# Editing a minibinder against ribosomal protein uL13

The target was the bacterial large ribosomal subunit protein uL13.

Target sequence: MKKTFYPKSEDITRKWVLVDAEGKNLGRLATVISKLILGKHKAEYTPGVDTGDFVVVINAEKFEVTGNKMDDKYYYRESKYQGGLKKTTLRNQLEKRPEYVIEHAVKGMLPHTRLGRQLNKKLKVYAGPDHPHQAQHPVPVEELYPNL

Starting binder sequence: DEEFEEKLEFAKDIMEDIKEGYGEEGDEEDLEVALKVIVIGLWIVFEDVDDDEVYERVEEAIEEAEEEGLEKITLEQAYDINKKIAEELQ

A model of the two together, with the target as the first chain:
Amino acid sequence: MKKTFYPKSEDITRKWVLVDAEGKNLGRLATVISKLILGKHKAEYTPGVDTGDFVVVINAEKFEVTGNKMDDKYYYRESKYQGGLKKTTLRNQLEKRPEYVIEHAVKGMLPHTRLGRQLNKKLKVYAGPDHPHQAQHPVPVEELYPNL
Amino acid sequence: DEEFEEKLEFAKDIMEDIKEGYGEEGDEEDLEVALKVIVIGLWIVFEDVDDDEVYERVEEAIEEAEEEGLEKITLEQAYDINKKIAEELQ
């Protein structure tokens, strides 16, 4: 007989984890973040129970996408004296809201349930290096969970 | 419209990366991964779409693939499903 473990909320240790998106592949970022929020990295992980960590993402504007390496649109963006200033490339348009991309990649990896919506609130995404969660002392994921 | 087509092309890049990220773990079934990848792709195209409608349409497309005997959805098939649903929602 399988037995589902249901930990009580006071038995769950929740961490604040810092994830620096600079130079990181989006797919790997989203996968790591979703594991942290779901709590799948923890021994007490139980489907249907919020055992996850809080995740603060910084430098979200600097993530990388595999399919966009060295295309012509990147060079056109750097040449802002061309007459193309009024047309933003598709990557530049979505890069103006880099938080959105990471937020929705992670959201799509969470269950489409009330629990998933609760878990989604644990994700805090910031375009640049600054964030307002210093009081929680988020710890870099590489230090806290080096095997992720 | 030109903006719509640009969003579809960017969505393909995102969908490819997300599917590749799933491949490193390999513990979810292909059709479950395909569902999530296509949903994310639609959110790249549309910022303010009803979540329940997106999931319903993608689930219907995955069910049709299952009924036809498909056990896997290729990335190109995921792009086609994403585009078809995006055109219906536009």

Nothing was tested at the bench: every structure and every effect on binding was predicted by a model.

Round 1. Once K36R was introduced, the binder became a much weaker one in the prediction. In binder helix 2, K36 had only grazed the target's G108 and M109. Arginine lay against M109 and hydrogen-bonded to the target backbone at G108, M109 and L110, while binder E25 gained a salt bridge to target R28. These favorable-looking contacts did not explain the loss, and the starting design was kept.

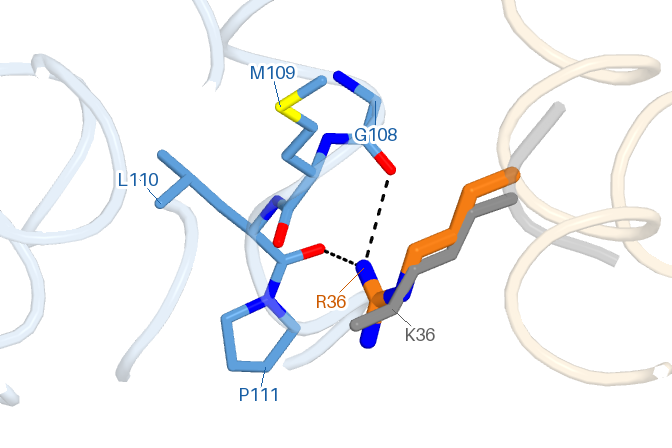
K36R near target G108, M109, L110 and P111, with the old side chain in gray, the new one in orange and target residues in blue. Only one of the repeated predictions is pictured each time, with dashes for its possible hydrogen bonds; some don't hold up in repeat predictions, and the text doesn't count them.

Round 2. When the binder took on D51E, its predicted engagement with the target was severely impaired. D51, in helix 3, had formed a salt bridge with target K107, and the variant could not be placed reliably. Glutamate keeps the charge but is one carbon longer, so the position of the charge probably mattered.

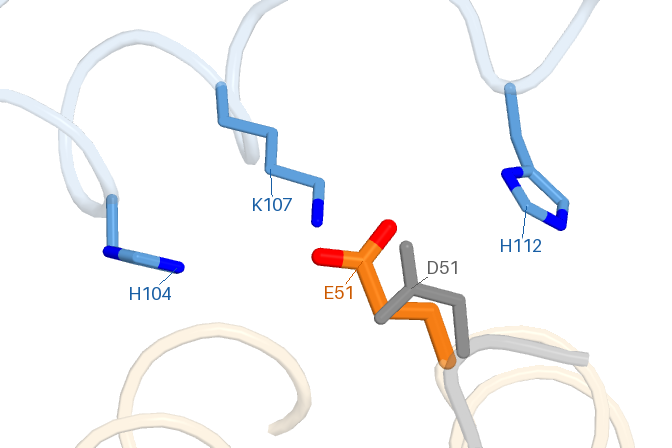
D51E overlaid on the earlier pose, near target H104, K107 and H112.

Round 3. The next edit was E28Y, and modelled binding worsened sharply. The binder's E28 sat in a loop without any lasting hold on the target, yet with tyrosine there the model found no convincing arrangement of the complex. No direct contact accounted for this.

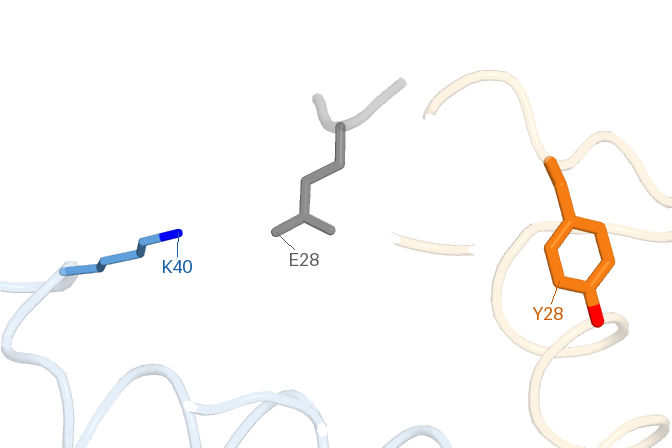
E28Y overlaid on the earlier pose, near target K40.

Round 4. Put simply, E2D+E47I made the binder stick far less tightly in the model, leaving its placement uncertain. E2, in helix 1, had only brushed target K87, whereas loop residue E47 had paired with the charge of target R97 and rested against Y100. Isoleucine cannot form that salt bridge, which made it the likelier culprit, although the edits were not separated.

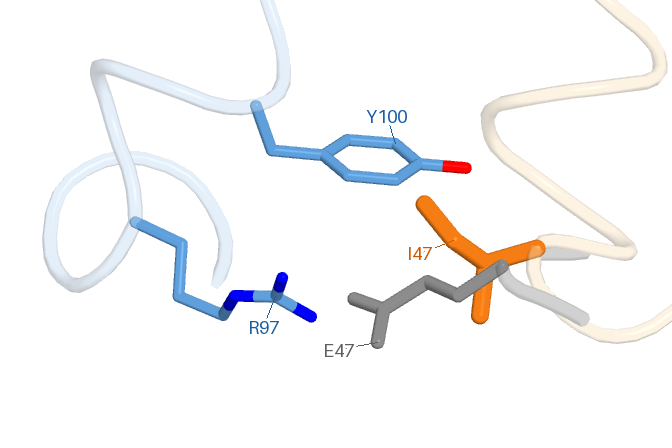
E47I overlaid on the earlier pose, near target R97 and Y100.

Round 5. When E2S+K36R went into the binder, predicted affinity rose, and this became the best design so far. S2 gave up the faint contact with target K87, while R36 hydrogen-bonded to the target backbone at G108 and L110. The salt bridge to target R28 passed from binder E24 to E25.

Arginine suits exposed backbone carbonyls, but K36R alone had fared badly, so it could not simply take the credit. Adding E2S made the difference, for reasons the contacts did not reveal, and E2S was never tried alone. Both edits were carried forward.

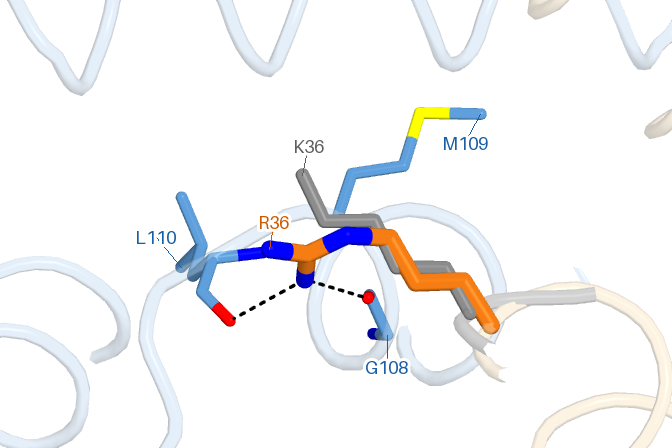
K36R beside target G108, M109 and L110.

Round 6. Once V37F was introduced, the binder was predicted to be weaker than the best design so far. Neither side chain at this helix 2 position made lasting contact with the target. However, binder I18 lost target M109, and binder E25 lost R28 and T31. The bulky ring may have nudged helix 1 from within the binder.

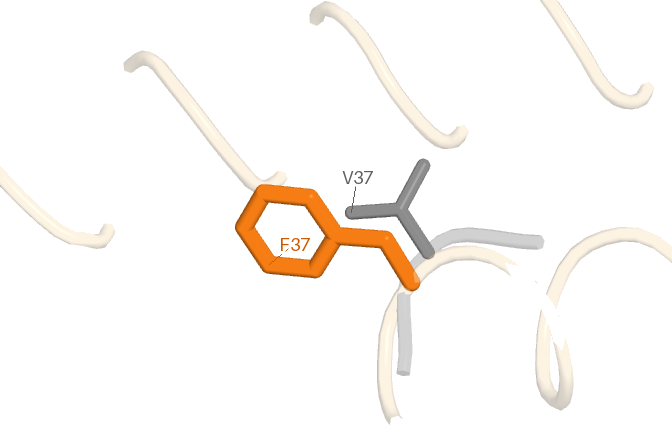
V37F, with no target residue close enough to be drawn.

Round 7. With D13G, the binder's engagement with the target was expected to be impaired. D13, in helix 1, had leaned on target M70, and glycine offered nothing in its place. The bridge to target R28 returned from binder E25 to E24, and binder R36 gained a hydrogen bond to the backbone of target M109. Losing the side chain, along with glycine's tendency to loosen helices, probably outweighed that gain.

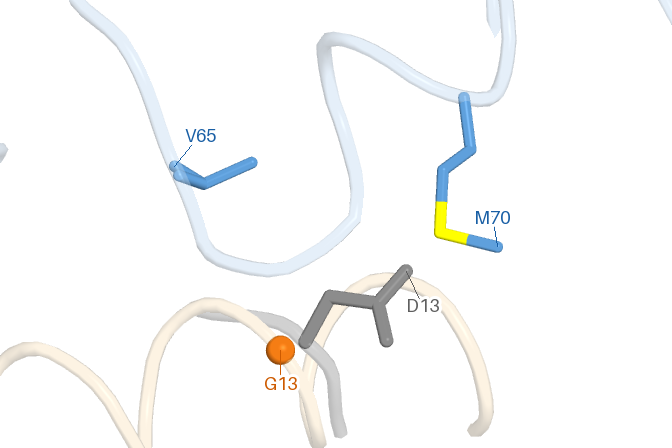
D13G near target V65 and M70.

Round 8. For D17Y+I18L, both in helix 1, computed binding worsened. D17 had hydrogen-bonded to the side chain and backbone of target T66; tyrosine instead lay against L26, V65 and L90. I18 had reached target L26, A105 and M109, but leucine kept only L26. The binder moved, with S2 and E6 finding new partners around target Y75, R77 and E78, while binder I14 lost V65 and R36 lost L110. Either edit could have been responsible.

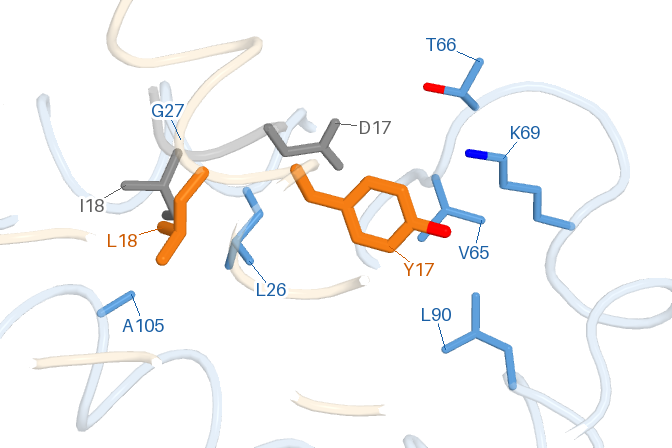
D17Y+I18L among target L26, G27, V65, T66, L90 and A105.

Round 9. In short, F10Y made the binder hold on far less tightly in the prediction, with no dependable binding arrangement. F10, in helix 1, had nestled among the target's M70, L94 and V101. Tyrosine adds only a hydroxyl, but this greasy patch plausibly had neither room nor a hydrogen-bonding partner for it.

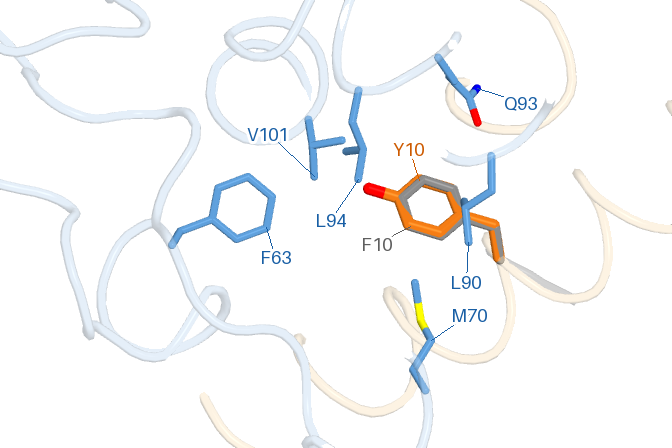
F10Y overlaid on the earlier pose, near target M70, L90, L94 and V101.

Round 10. When I40H was put into the binder, predicted affinity fell steeply, and the model could not settle on a complex. I40, in helix 2, had covered A105 and G108 on a target helix. Such small residues leave a shallow, nonpolar surface, which probably suited isoleucine better than a polar ring.

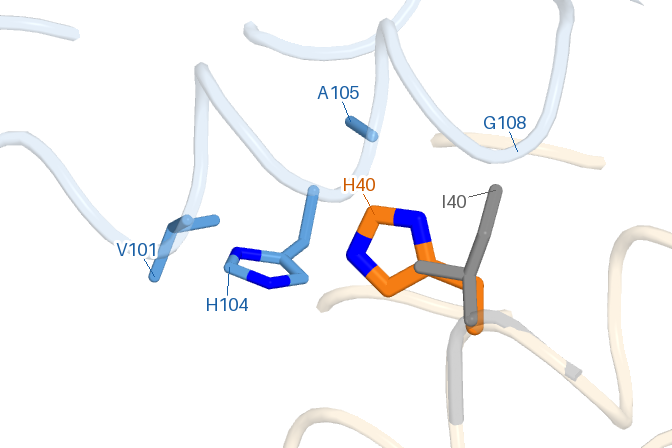
I40H overlaid on the earlier pose, near target V101, H104, A105 and G108.

Round 11. Once E6L was introduced, the modelled binder became much weaker and could not be docked with confidence. E6, in helix 1, had only skimmed target K86, K87 and L90. Its negative charge may have complemented the lysines at a distance, but such light contacts gave little explanation for so large a loss.

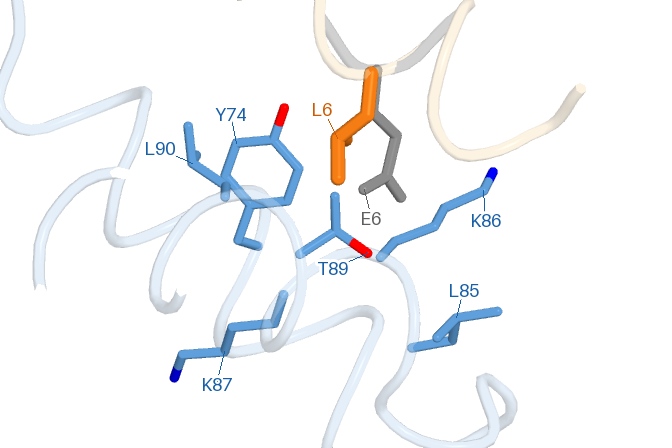
E6L overlaid on the earlier pose, near target K86, K87, T89 and L90.

Round 12. When the binder took on F10I+E25S, its predicted engagement was badly impaired, and no reliable placement emerged. These helix 1 edits removed both the ring that sat among target M70, L94 and V101 and the glutamate that bridged to R28 and K35 and touched T31. Poorer filling of the nonpolar patch, lost charge pairing or both could have been the cause.

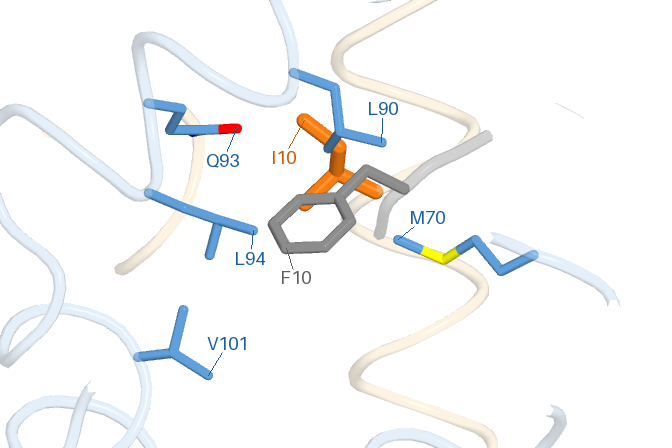
F10I overlaid on the earlier pose, near target M70, L90, L94 and V101.

Round 13. The edit here was Y22D, and predicted binding worsened greatly. Y22, in helix 1, had rested against target M109, and the variant's position on the target was unresolved. Aromatic rings pair well with methionine, so a short, charged aspartate was probably a poor cover for that surface.

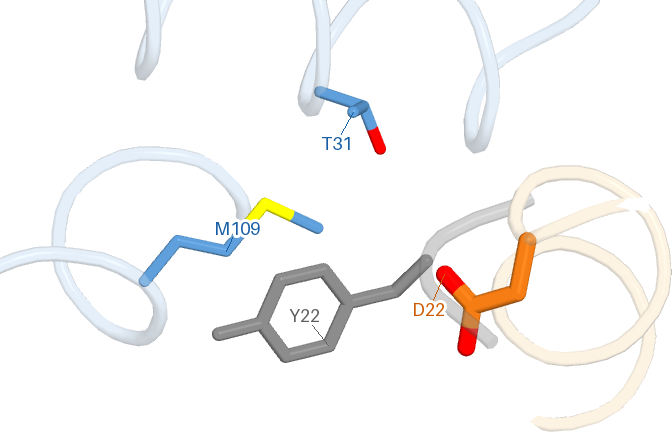
Y22D overlaid on the earlier pose, near target T31 and M109.

Round 14. Put simply, E3L+D17V made the binder stick far less tightly in the model. In helix 1, the previously unengaged position 3 now met target Y76, E78 and L85, while V17 kept V65 but could not hydrogen-bond to T66. The binder slid, gaining salt bridges to target K69 and K73 and a contact with Y75, as binder I14 left L26 and V65 and I18 left M109. The new contacts apparently did not repay the lost nonpolar ones, though neither edit could be singled out.

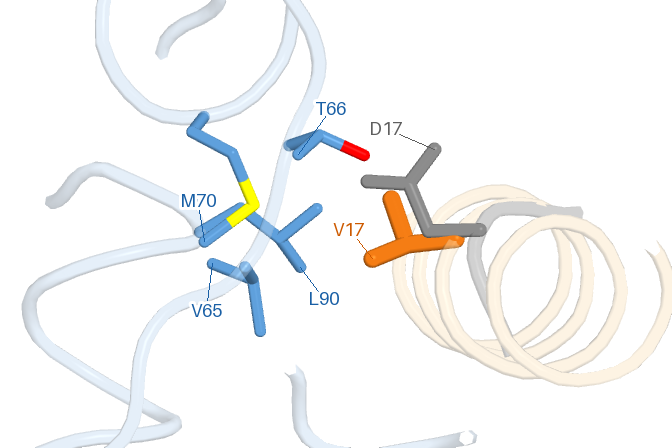
D17V near target V65, T66, M70 and L90, with the old binder overlaid on the new pose.

Round 15. When D13V went into the binder, predicted affinity rose, giving a new best design so far. Aspartate had touched target M70, whereas valine settled against V65 and L90. Binder E6 gained contact with target T89, R36 bonded to the backbone of M109, and the backbone of I44 bonded to R97, although binder E25 lost its bridge to R28. Together with D13G, this suggested that position 13 benefited from a nonpolar side chain, rather than from merely losing its charge. D13V was carried forward.

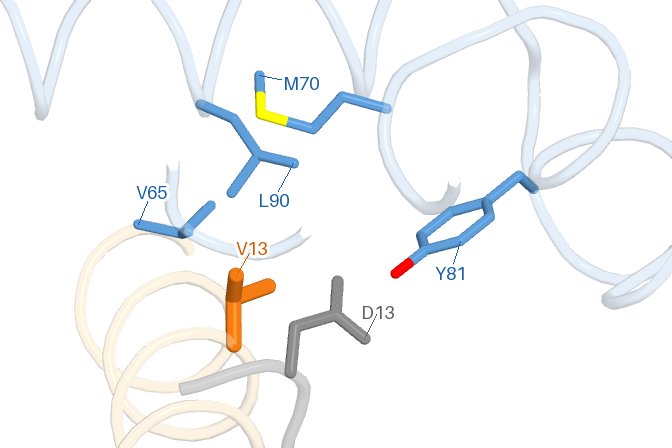
D13V among target V65, M70, Y81 and L90.

Round 16. Once E16I+D17P was introduced into helix 1, the binder became far weaker in the prediction. I16 reached target M70, where glutamate had been idle. D17, which by now hydrogen-bonded to the target backbone at L26 and G27, gave way to a proline that touched only V65. Contacts with target M109, K35 and R97 also slipped. Proline disrupts helices and cannot make those bonds, so it was the natural suspect, but it was not tested alone.

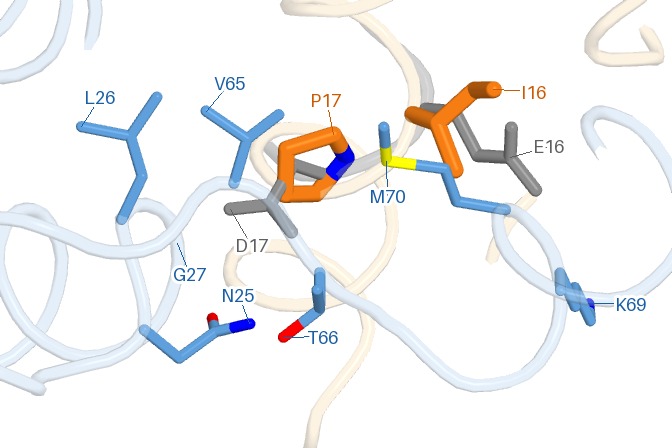
E16I+D17P near target L26, G27, V65, T66 and M70.

Round 17. With E47A, the binder's engagement was expected to be heavily impaired. In this loop position, alanine lost both the salt bridge to target R97 and the contact with Y100, and merely grazed R77. The binder was displaced, with E25 leaving target T31 and K35 and R36 losing its bond to M109. Such distant effects suggested that E47 helped position the whole binder.

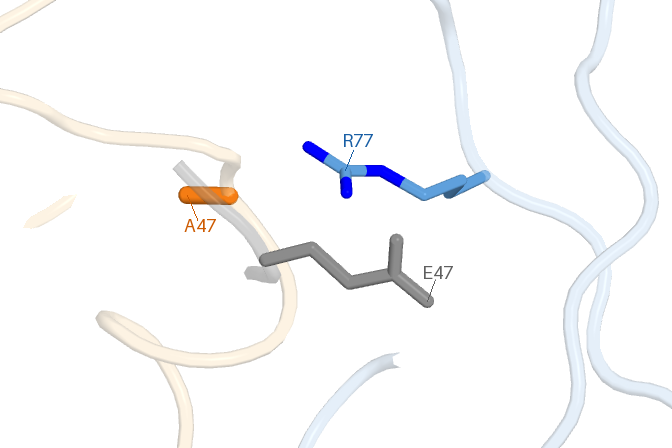
E47A near target R77, with the old binder overlaid on the new pose.

Round 18. For D51G, computed binding worsened markedly. Glycine removed the salt bridge from helix 3 to target K107, and the binder repositioned, with E6 losing target T89, I18 losing L26 and E25 losing K35. Since glutamate had also fared badly here, the site seemed to need both the charge and the short reach of aspartate.

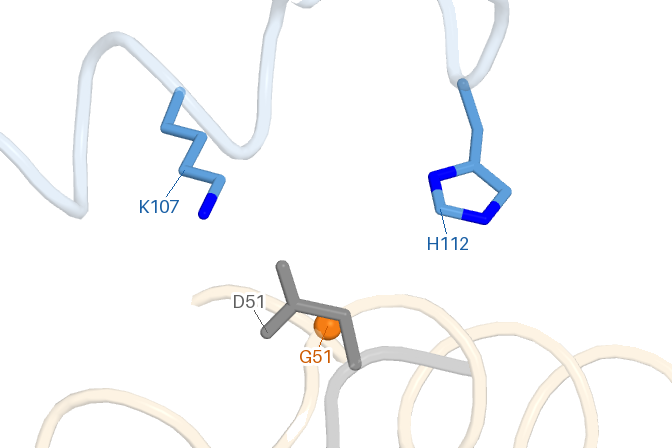
D51G near target K107 and H112.

Round 19. Simply stated, E47Y left the binder sticking far less tightly in the prediction. Tyrosine still lay against target R97 and Y100, but without a salt bridge. The binder moved, bringing V13 to target Y75 and pulling F10 away from Q93, L94 and V101. Alanine, isoleucine and tyrosine all lack the negative charge, so that charge, more than bulk, was probably what position 47 supplied.

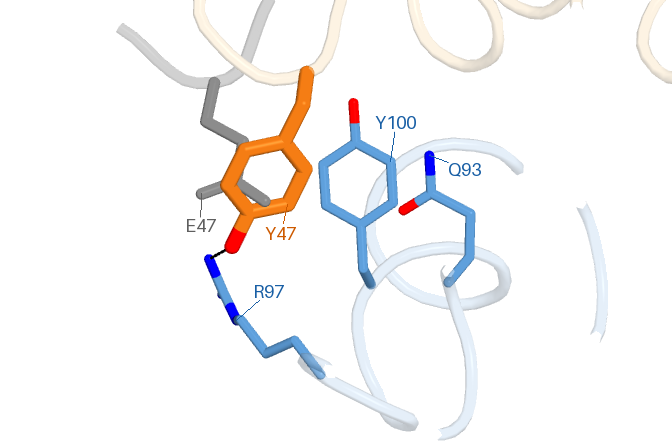
E47Y beside target Q93, R97 and Y100.

The best design overall came from round 15 and carried E2S+D13V+K36R. It was predicted to bind far better than the starting design, with a confidently modelled interface.

Final binder sequence: DSEFEEKLEFAKVIMEDIKEGYGEEGDEEDLEVALRVIVIGLWIVFEDVDDDEVYERVEEAIEEAEEEGLEKITLEQAYDINKKIAEELQ

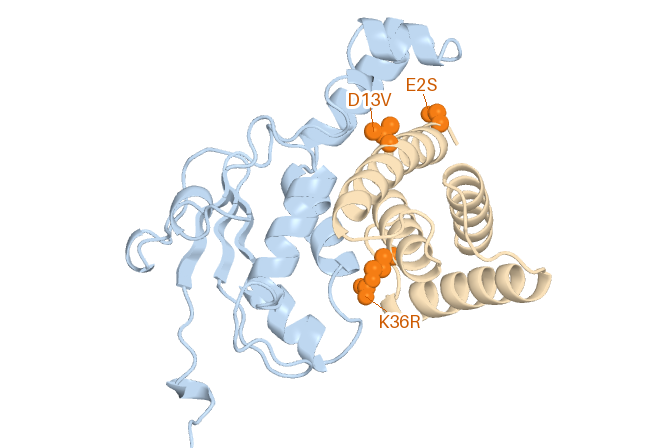
The whole final complex, with the target in pale blue, the binder in pale orange and side chains that differ from the start as orange spheres.

For this target, the predictions favored a nonpolar face on binder helices 1 and 2. That meant phenylalanine at 10 against target L90, L94 and V101, valine at 13 against V65 and L90, and isoleucines at 14 and 18 against L26. Binder Y22 covered target M109, and I40 covered A105 and G108. Binder W43 and I44 lay along the target helix from Y100 to G108, and D52 and Y55 met H112, though none of these was edited.

Around that face, the predictions favored precisely placed acids: binder E47 for target R97, D51 for K107, and D17 for the backbone at L26 and G27, although D17 was only ever changed alongside another residue. Arginine at 36 reached the target backbone from G108 to L110, but was favored only in company with serine at 2.

The predictions argued against polar replacements at binder positions 10, 22 and 40, removing the charge at 6, 47 or 51, lengthening D51, glycine or proline in the helices, and aromatic rings at 28 or 37. New contacts alone were a poor guide, especially when they came with the binder sliding off its nonpolar footing.